# Side-chain substitutions in a minibinder against a Bacillales DUF1036 protein

The target, a DUF1036 domain-containing protein from Bacillales (possibly one domain of it): MPFKFRNETNLTVWLAAAFYDPTCSSKWRKQGWFRMAPGQIITLWPGPATYSDVYFFARDTNETRKWEGNEYNVVLPLGYMGFSNGLEYYFDRCWGDPNTEPNKIRRGLIGIRATADDFTYPIR

The starting design, a 94-residue minibinder: SGDLVEDLLDLAEELFGDQGENFEKARKNLEKVFERLERKIDEAKSEYEVDRATALAYLEALKVLQNYGVNPDDAEEEFLRRINEIVDKYRRSR

In silico complex, binder last:
């Protein structure tokens, strides 16, 4: 009964997500950058999605398109800028854990609330 | 301390007070954010409701700081972690 994203564009999309994790002292976890080829589905977590709030930011490699919120701007990790503008950088950690990222970027998050236990959000 | 709003303001000053006049301009609005959070925590019926309200107050606090020219970038993740520690302590004392 997972929470998933599907890239319904013809672009390579990079996605960062933040979601509830009560095992974190901050109560929230962040993961990314997920590289999504056109049509690709990723699973954020395999458990029930219903009533979960997930926050995300997404862009293509050169940021000619982006999916961003306009209220909640946060810092997201980036790697070395010569590798897909820093997007070739994996992170999966509690919010508030020590950071070792080479770079960072401030972006607005879109909030989603899942409407089903098996939930897929379309990136369009 | 038994005063959640004061503890949260003290934390914000610890992390952002070195940005001087800009932080002082933000202080009154931060207080309002934390007063709303306190009410939501007192009314909450689940741990998730508290944790969600806390995260939303954190995001609102970041917006207040930025609106007054305070740069939160270097301390914002520590801010969220420590807000939750203060809130958890408040809940256990009630």
């Amino acid at each position: 009964m997972p929470f998933k994203f599907r890239n319904e564009t013809n672009l390579t999309v990079w996605l960062a997500a933040a979601f509830y994790d009560p095992t974190c002292s901050s109560k929230w976890r962040k993961q990314g950058w997920f590289r999504m080829a056109p049509g690709q589905i990723i699973t954020l977590w395999p458990g029930p999605a219903t009533y979960s709030d997930v926050y995300f930011f997404a862009r293509d490699t050169n940021e000619t398109r982006k999916w961003e919120g306009n209220e909640y701007n946060v810092v997201l990790p980036l790697g070395y800028m010569g590798f897909s503008n820093g997007l070739e950088y994996y992170f999966d950690r509690c919010w508030g854990d020590p950071n070792t990222e080479p770079n960072k970027i401030r972006r607005g998050l879109i909030g989603i609330r899942a409407t089903a236990d098996d939930f897929t959000y379309p990136i369009r | 301390s038994g005063d959640l709003v004061e503890d949260l303001l003290d934390l914000a000053e610890e992390l952002f007070g070195d940005q001087g006049e800009n932080f002082e301009k933000a202080r009154k609005n931060l207080e309002k954010v934390f007063e709303r959070l306190e009410r939501k925590i007192d009314e909450a019926k689940s741990e998730y409701e508290v944790d969600r309200a806390t995260a939303l107050a954190y995001l609102e606090a970041l917006k207040v700081l930025q609106n007054y020219g305070v740069n939160p970038d270097d301390a914002e993740e520590e801010f969220l972690r420590r807000i939750n520690e203060i809130v958890d302590k408040y809940r256990r004392s009630r």

The site combines aromatic and charged residues on the target's strands (Y20, W28, K30, D53, Y55, K104, R106) with loops carrying S26, Y72, W95 and G96. The binder meets it with helix 3, helix 4 and the loop between them.

All structures and outcomes here are computed, and none is measured in an assay. Each candidate is compared with the reference, the best design so far, which is initially the starting design.

## Y48R and E77D

With Y48R in helix 3 and E77D in helix 4, computed binding goes down. Y48 rests against target Y20 and hydrogen-bonds to target D53, whereas arginine only grazes that region. D77 keeps the salt bridge to target K30, though not the hydrogen bond to the target's G96 backbone. The lost aromatic packing is a plausible cost, but neither substitution is isolated.

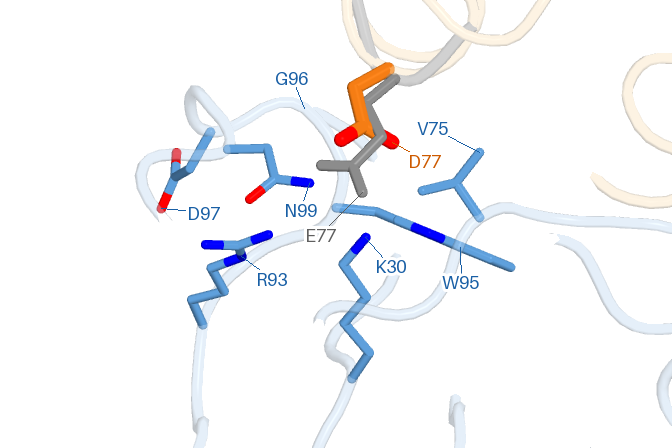
E77D near target K30, W95 and G96, with the old side chain gray, the new one orange and target residues blue. Dashes in these pictures mark polar contacts in a single prediction; the text goes by what most predictions agree on, which may be fewer bonds.

## A55S and E76A

Combining A55S in helix 3 with E76A in helix 4 sends computed binding sharply down, and no reliable complex is predicted. In the reference, A55 touches target W28 and E76 pairs with target R106. Putting a hydroxyl against the ring and removing the charge could each contribute.

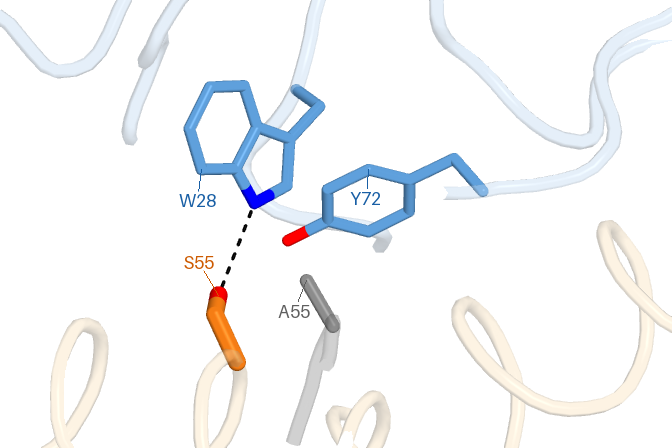
A55S beside target W28 and Y72.

## Y58M and R81G

Y58M in helix 3 and R81G in helix 4 bring computed binding far down, leaving the binder's placement uncertain. The original residues only brush target W95 and S25, respectively, so contacts explain little. Glycine may destabilize the helix.

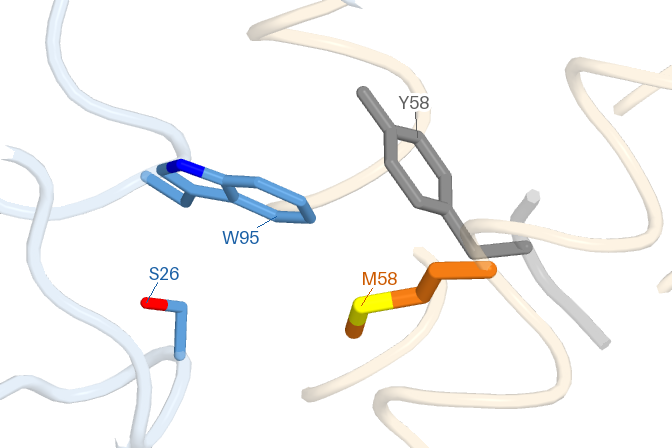
Y58M near target S26 and W95.

## D74E and E76R

When loop substitution D74E accompanies E76R, computed binding drops steeply and no dependable pose emerges. D74 has no stable target partner in this reference, but E76 pairs with target R106. Reversing its charge probably turns attraction into repulsion.

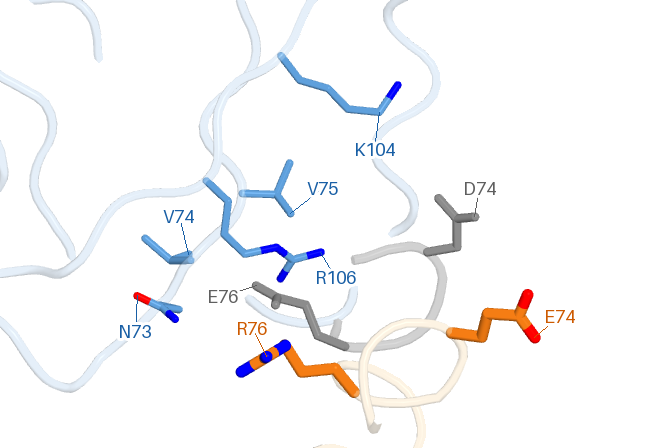
E76R and D74E near target V75, K104 and R106.

## D51G and L80K

For D51G in helix 3 with L80K in helix 4, computed binding goes a long way down, with no trustworthy complex. D51 hydrogen-bonds to target Y20, and L80 lies against target S26 and W95. Glycine cannot supply that side-chain bond, and lysine brings charge to a partly nonpolar contact, so either may be costly.

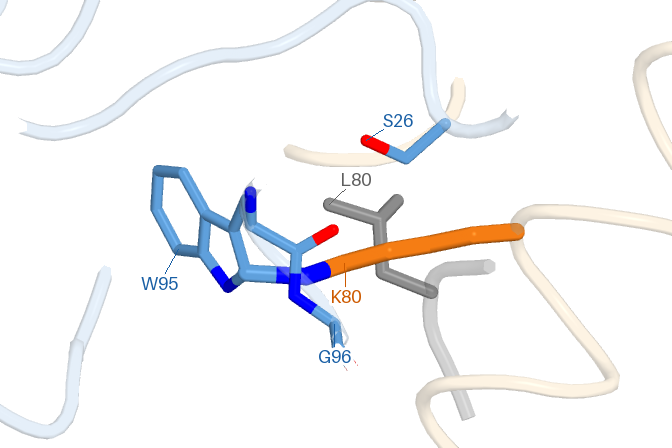
L80K beside target S26, W95 and G96.

## Y48W and A55L

Y48W and A55L, both in helix 3, send computed binding sharply up. W48 gives up tyrosine's hydrogen bond to target D53 but packs against that residue, Y20 and W28. Where alanine reaches only target W28, leucine also reaches target Y55 and W95. The larger side chains appear to cover this aromatic surface more fully, although their shares cannot be separated. This candidate becomes the reference.

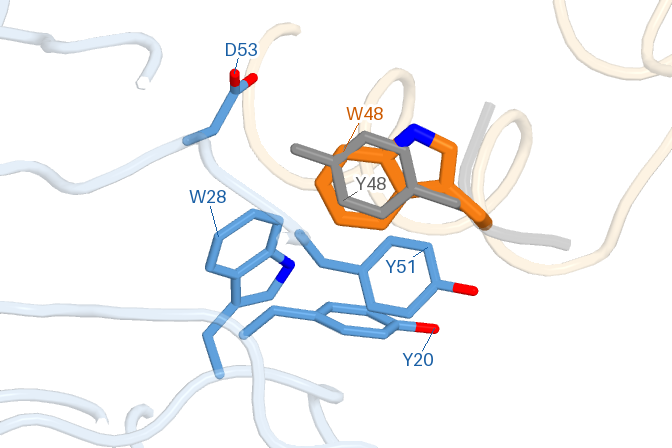
Y48W among target Y20, W28, Y51 and D53.

## P72E and D74W

With the loop substitutions P72E and D74W, computed binding falls far below the new reference, and the pose is unresolved. In the reference, P72 leans on target R106 and D74 now forms a salt bridge with target K104. Losing that charge pair, or proline's restraint on the loop, could account for the fall.

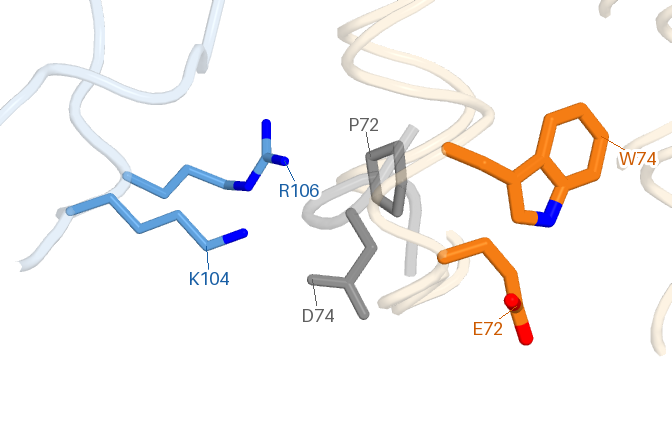
P72E and D74W, laid onto the reference pose, near target K104 and R106.

## K63R and E77A

The candidate carrying K63R in helix 3 and E77A takes computed binding steeply down. K63 packs against target E71, which arginine scarcely reaches. A77 still touches target G96 but cannot form glutamate's backbone hydrogen bond there or its salt bridge to target K30. The missing carboxylate is a likely contributor.

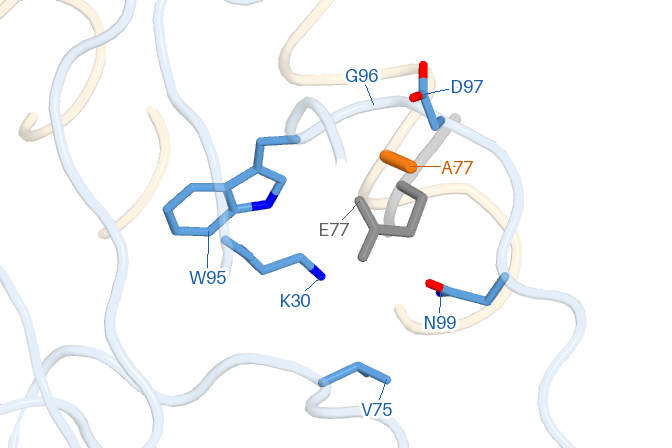
E77A near target K30 and G96.

## E60Q and E77R

E60Q in helix 3, paired with E77R, also drives computed binding far down. Position 60 loses only a marginal contact with target Y72. R77 forfeits both polar interactions of glutamate and merely skims target G96 and P98. A positive charge probably fits poorly near target K30.

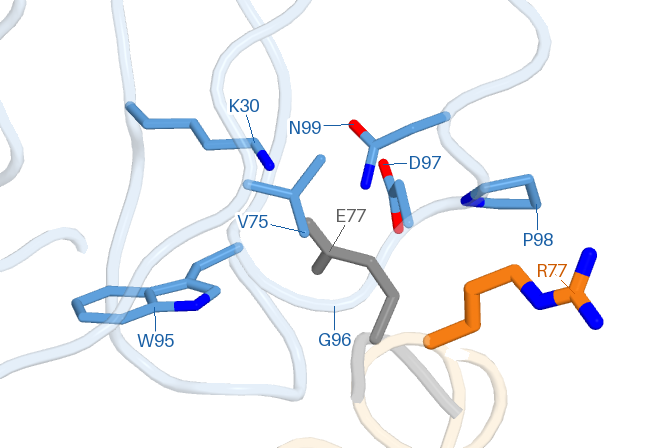
E77R near target K30, G96 and P98.

## E77Q and R81N

After E77Q and R81N, both in helix 4, computed binding goes down heavily. N81 touches target G96, as arginine does in the reference. Q77 finds a hydrogen bond to target N99 but loses the bond to G96 and the bridge to K30. Since glutamine nearly matches glutamate in shape, the result suggests that charge matters here.

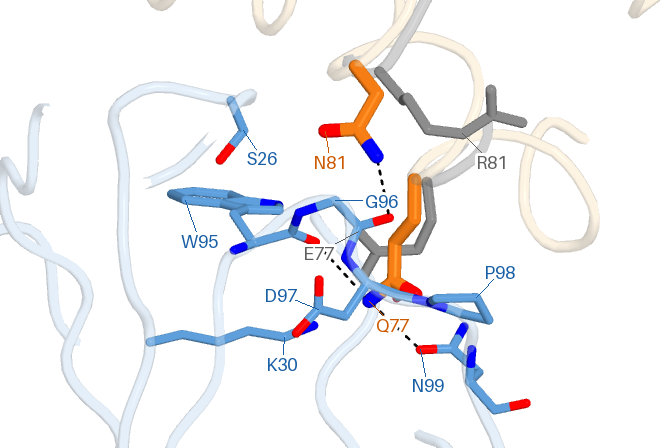
E77Q and R81N near target K30, G96 and N99.

## E76L and E77K

Introducing E76L and E77K together lowers computed binding greatly, and no convincing pose remains. In the reference, E76 bonds to the target's V75 backbone and pairs with its R106, while E77 pairs with its K30. Neither replacement offers a negative charge to these basic partners, which plausibly explains the loss.

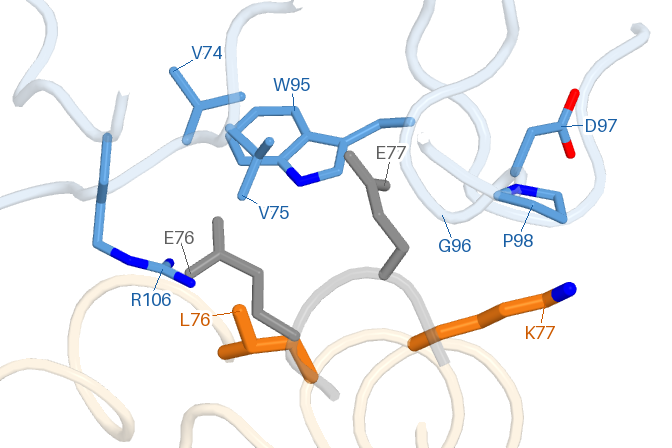
E77K and E76L near target V75, G96 and R106.

## R52S and E77R

With R52S in helix 3 alongside E77R, computed binding is again far down. Serine reduces the salt bridge with target D53 to a hydrogen bond, and nearby binder W48 loses its packing on target W28 and D53. R77 retains only contact with target G96. Both helices lose a charge pair, so both substitutions may contribute.

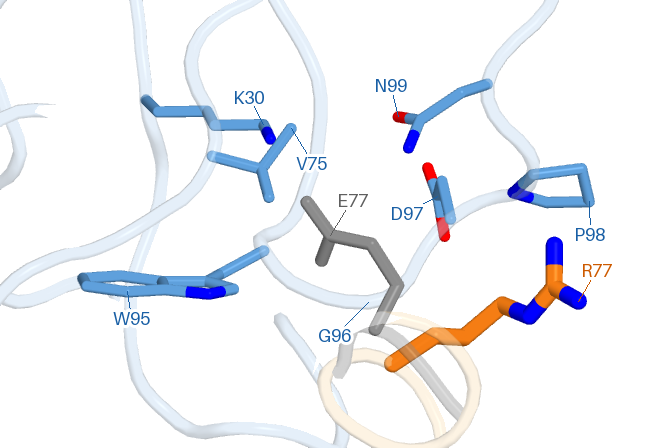
E77R near target K30, W95 and G96.

## D74S and L80Q

D74S and L80Q together pull computed binding down by a wide margin. S74 loses the bridge to target K104 and finds no lasting replacement. Q80 keeps leucine's contacts with target S26 and W95 and adds a hydrogen bond to the target's G96 backbone. That bond seemingly cannot offset the lost charge pair, the greater polarity beside W95, or both.

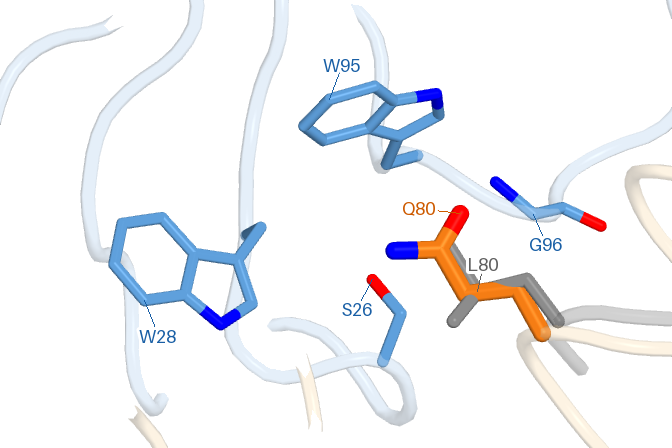
L80Q beside target S26, W95 and G96.

## Y58F and E77D

Under Y58F and E77D, computed binding goes up. Phenylalanine preserves tyrosine's packing on target W95 without the hydroxyl. D77 keeps the hydrogen bond to target G96 and switches its salt bridge from target K30 to R93, while binder E76 gains a hydrogen bond to target W95. E77D also appeared with Y48R, where computed binding went down, so aspartate is tolerated here without being shown to cause the gain. The reference now carries both substitutions.

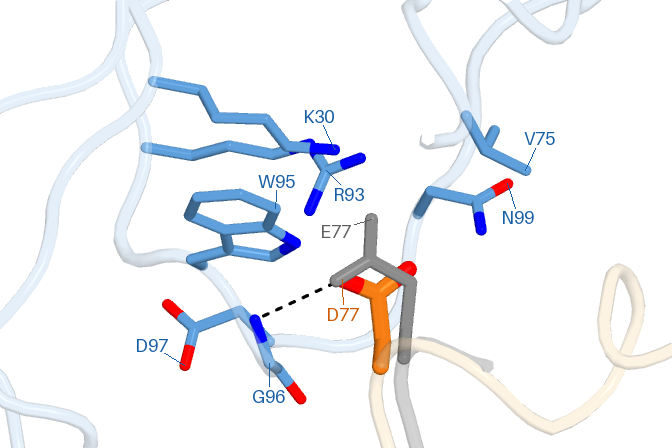
E77D near target K30, R93, W95 and G96.

## Q19N and K63G

Q19N in helix 1, combined with K63G, moves computed binding up. Position 19 has no persistent target contact before or after. Glycine surrenders the salt bridge that K63 makes with target E71 in this reference, while binder Q66 gains packing on target N73 and binder D77 on target D97. The contacts do not clearly explain the gain, though a small repositioning is possible. Both substitutions are carried forward.

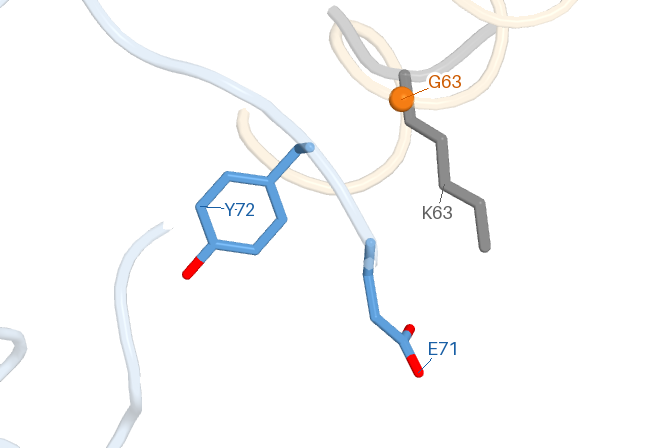
K63G near target E71 and Y72.

## L55V and N71L

With L55V and the loop substitution N71L, computed binding goes down sharply. Valine keeps target W28 but no longer reaches target Y55 or W95, and binder L59 also loses W95. Position 71 gives up only a faint contact with target R106. The shorter side chain at 55 probably leaves the aromatic patch underfilled.

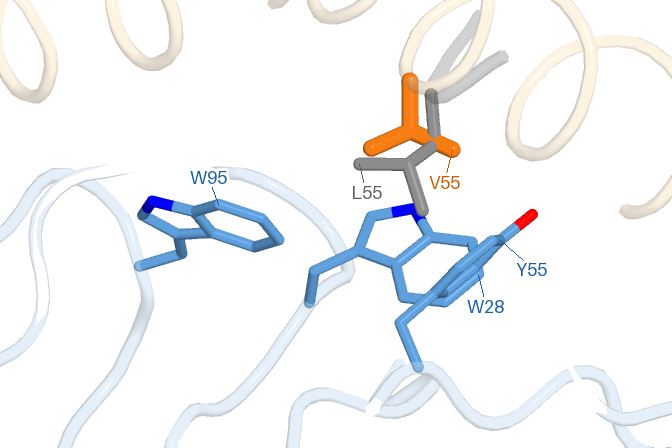
L55V among target W28, Y55 and W95.

## R52F and N71K

R52F and N71K leave computed binding far lower. F52 packs against target W28 and D53 but cannot form the salt bridge, and binder W48 loses its own contact with W28. K71 has no settled target partner. Arginine's pairing with target D53 appears to be worth its closeness to the like-charged target R113.

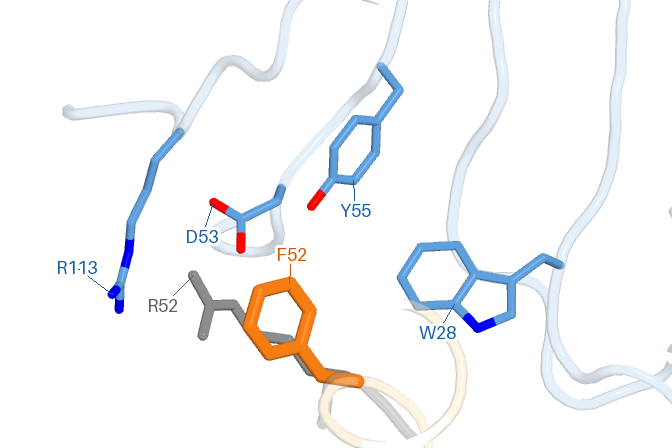
R52F near target W28, D53 and R113.

## The resulting design

The best design carries Q19N, Y48W, A55L, Y58F, K63G and E77D. Its computed binding is far above that of the starting design, and its interface is predicted with confidence.

Its sequence: SGDLVEDLLDLAEELFGDNGENFEKARKNLEKVFERLERKIDEAKSEWEVDRATLLAFLEALGVLQNYGVNPDDAEDEFLRRINEIVDKYRRSR

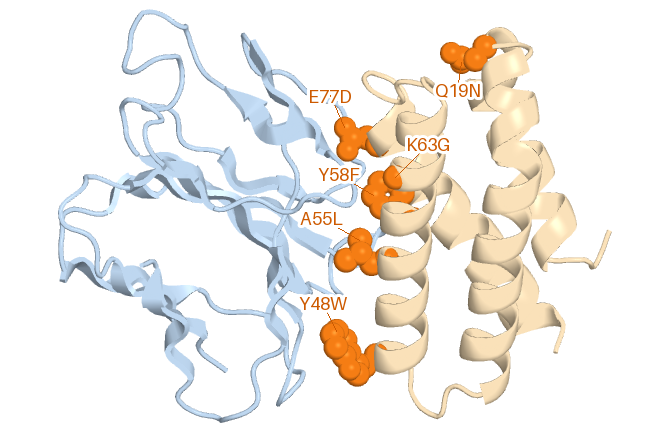
The final complex, with the target pale blue, the binder pale orange and side chains that differ from the start as orange spheres.

## What the target asks of a binder

The predictions favor large nonpolar side chains over the target's aromatic surface. Binder W48 covers target Y20 and W28, binder L55 spans target W28, Y55 and W95, and binder F58, L59 and L80 also pack on W95.

Around this patch, they favor complementary charges and hydrogen bonds. Binder R52 pairs with target D53, and binder D51 bonds to target Y20. Binder D73 and D74 pair with target R106 and K104, while the acids at binder positions 76 and 77 bond to the target's V75 and G96 backbone. Either glutamate or aspartate can serve at 77.

Because substitutions come in pairs, individual preferences remain inferences. On that basis, the predictions argue against neutral or basic residues at 76 and 77, losing the aspartate at 74 or the arginine at 52, small side chains at 55, and polar or charged replacements for the packing residues at 48 and 80.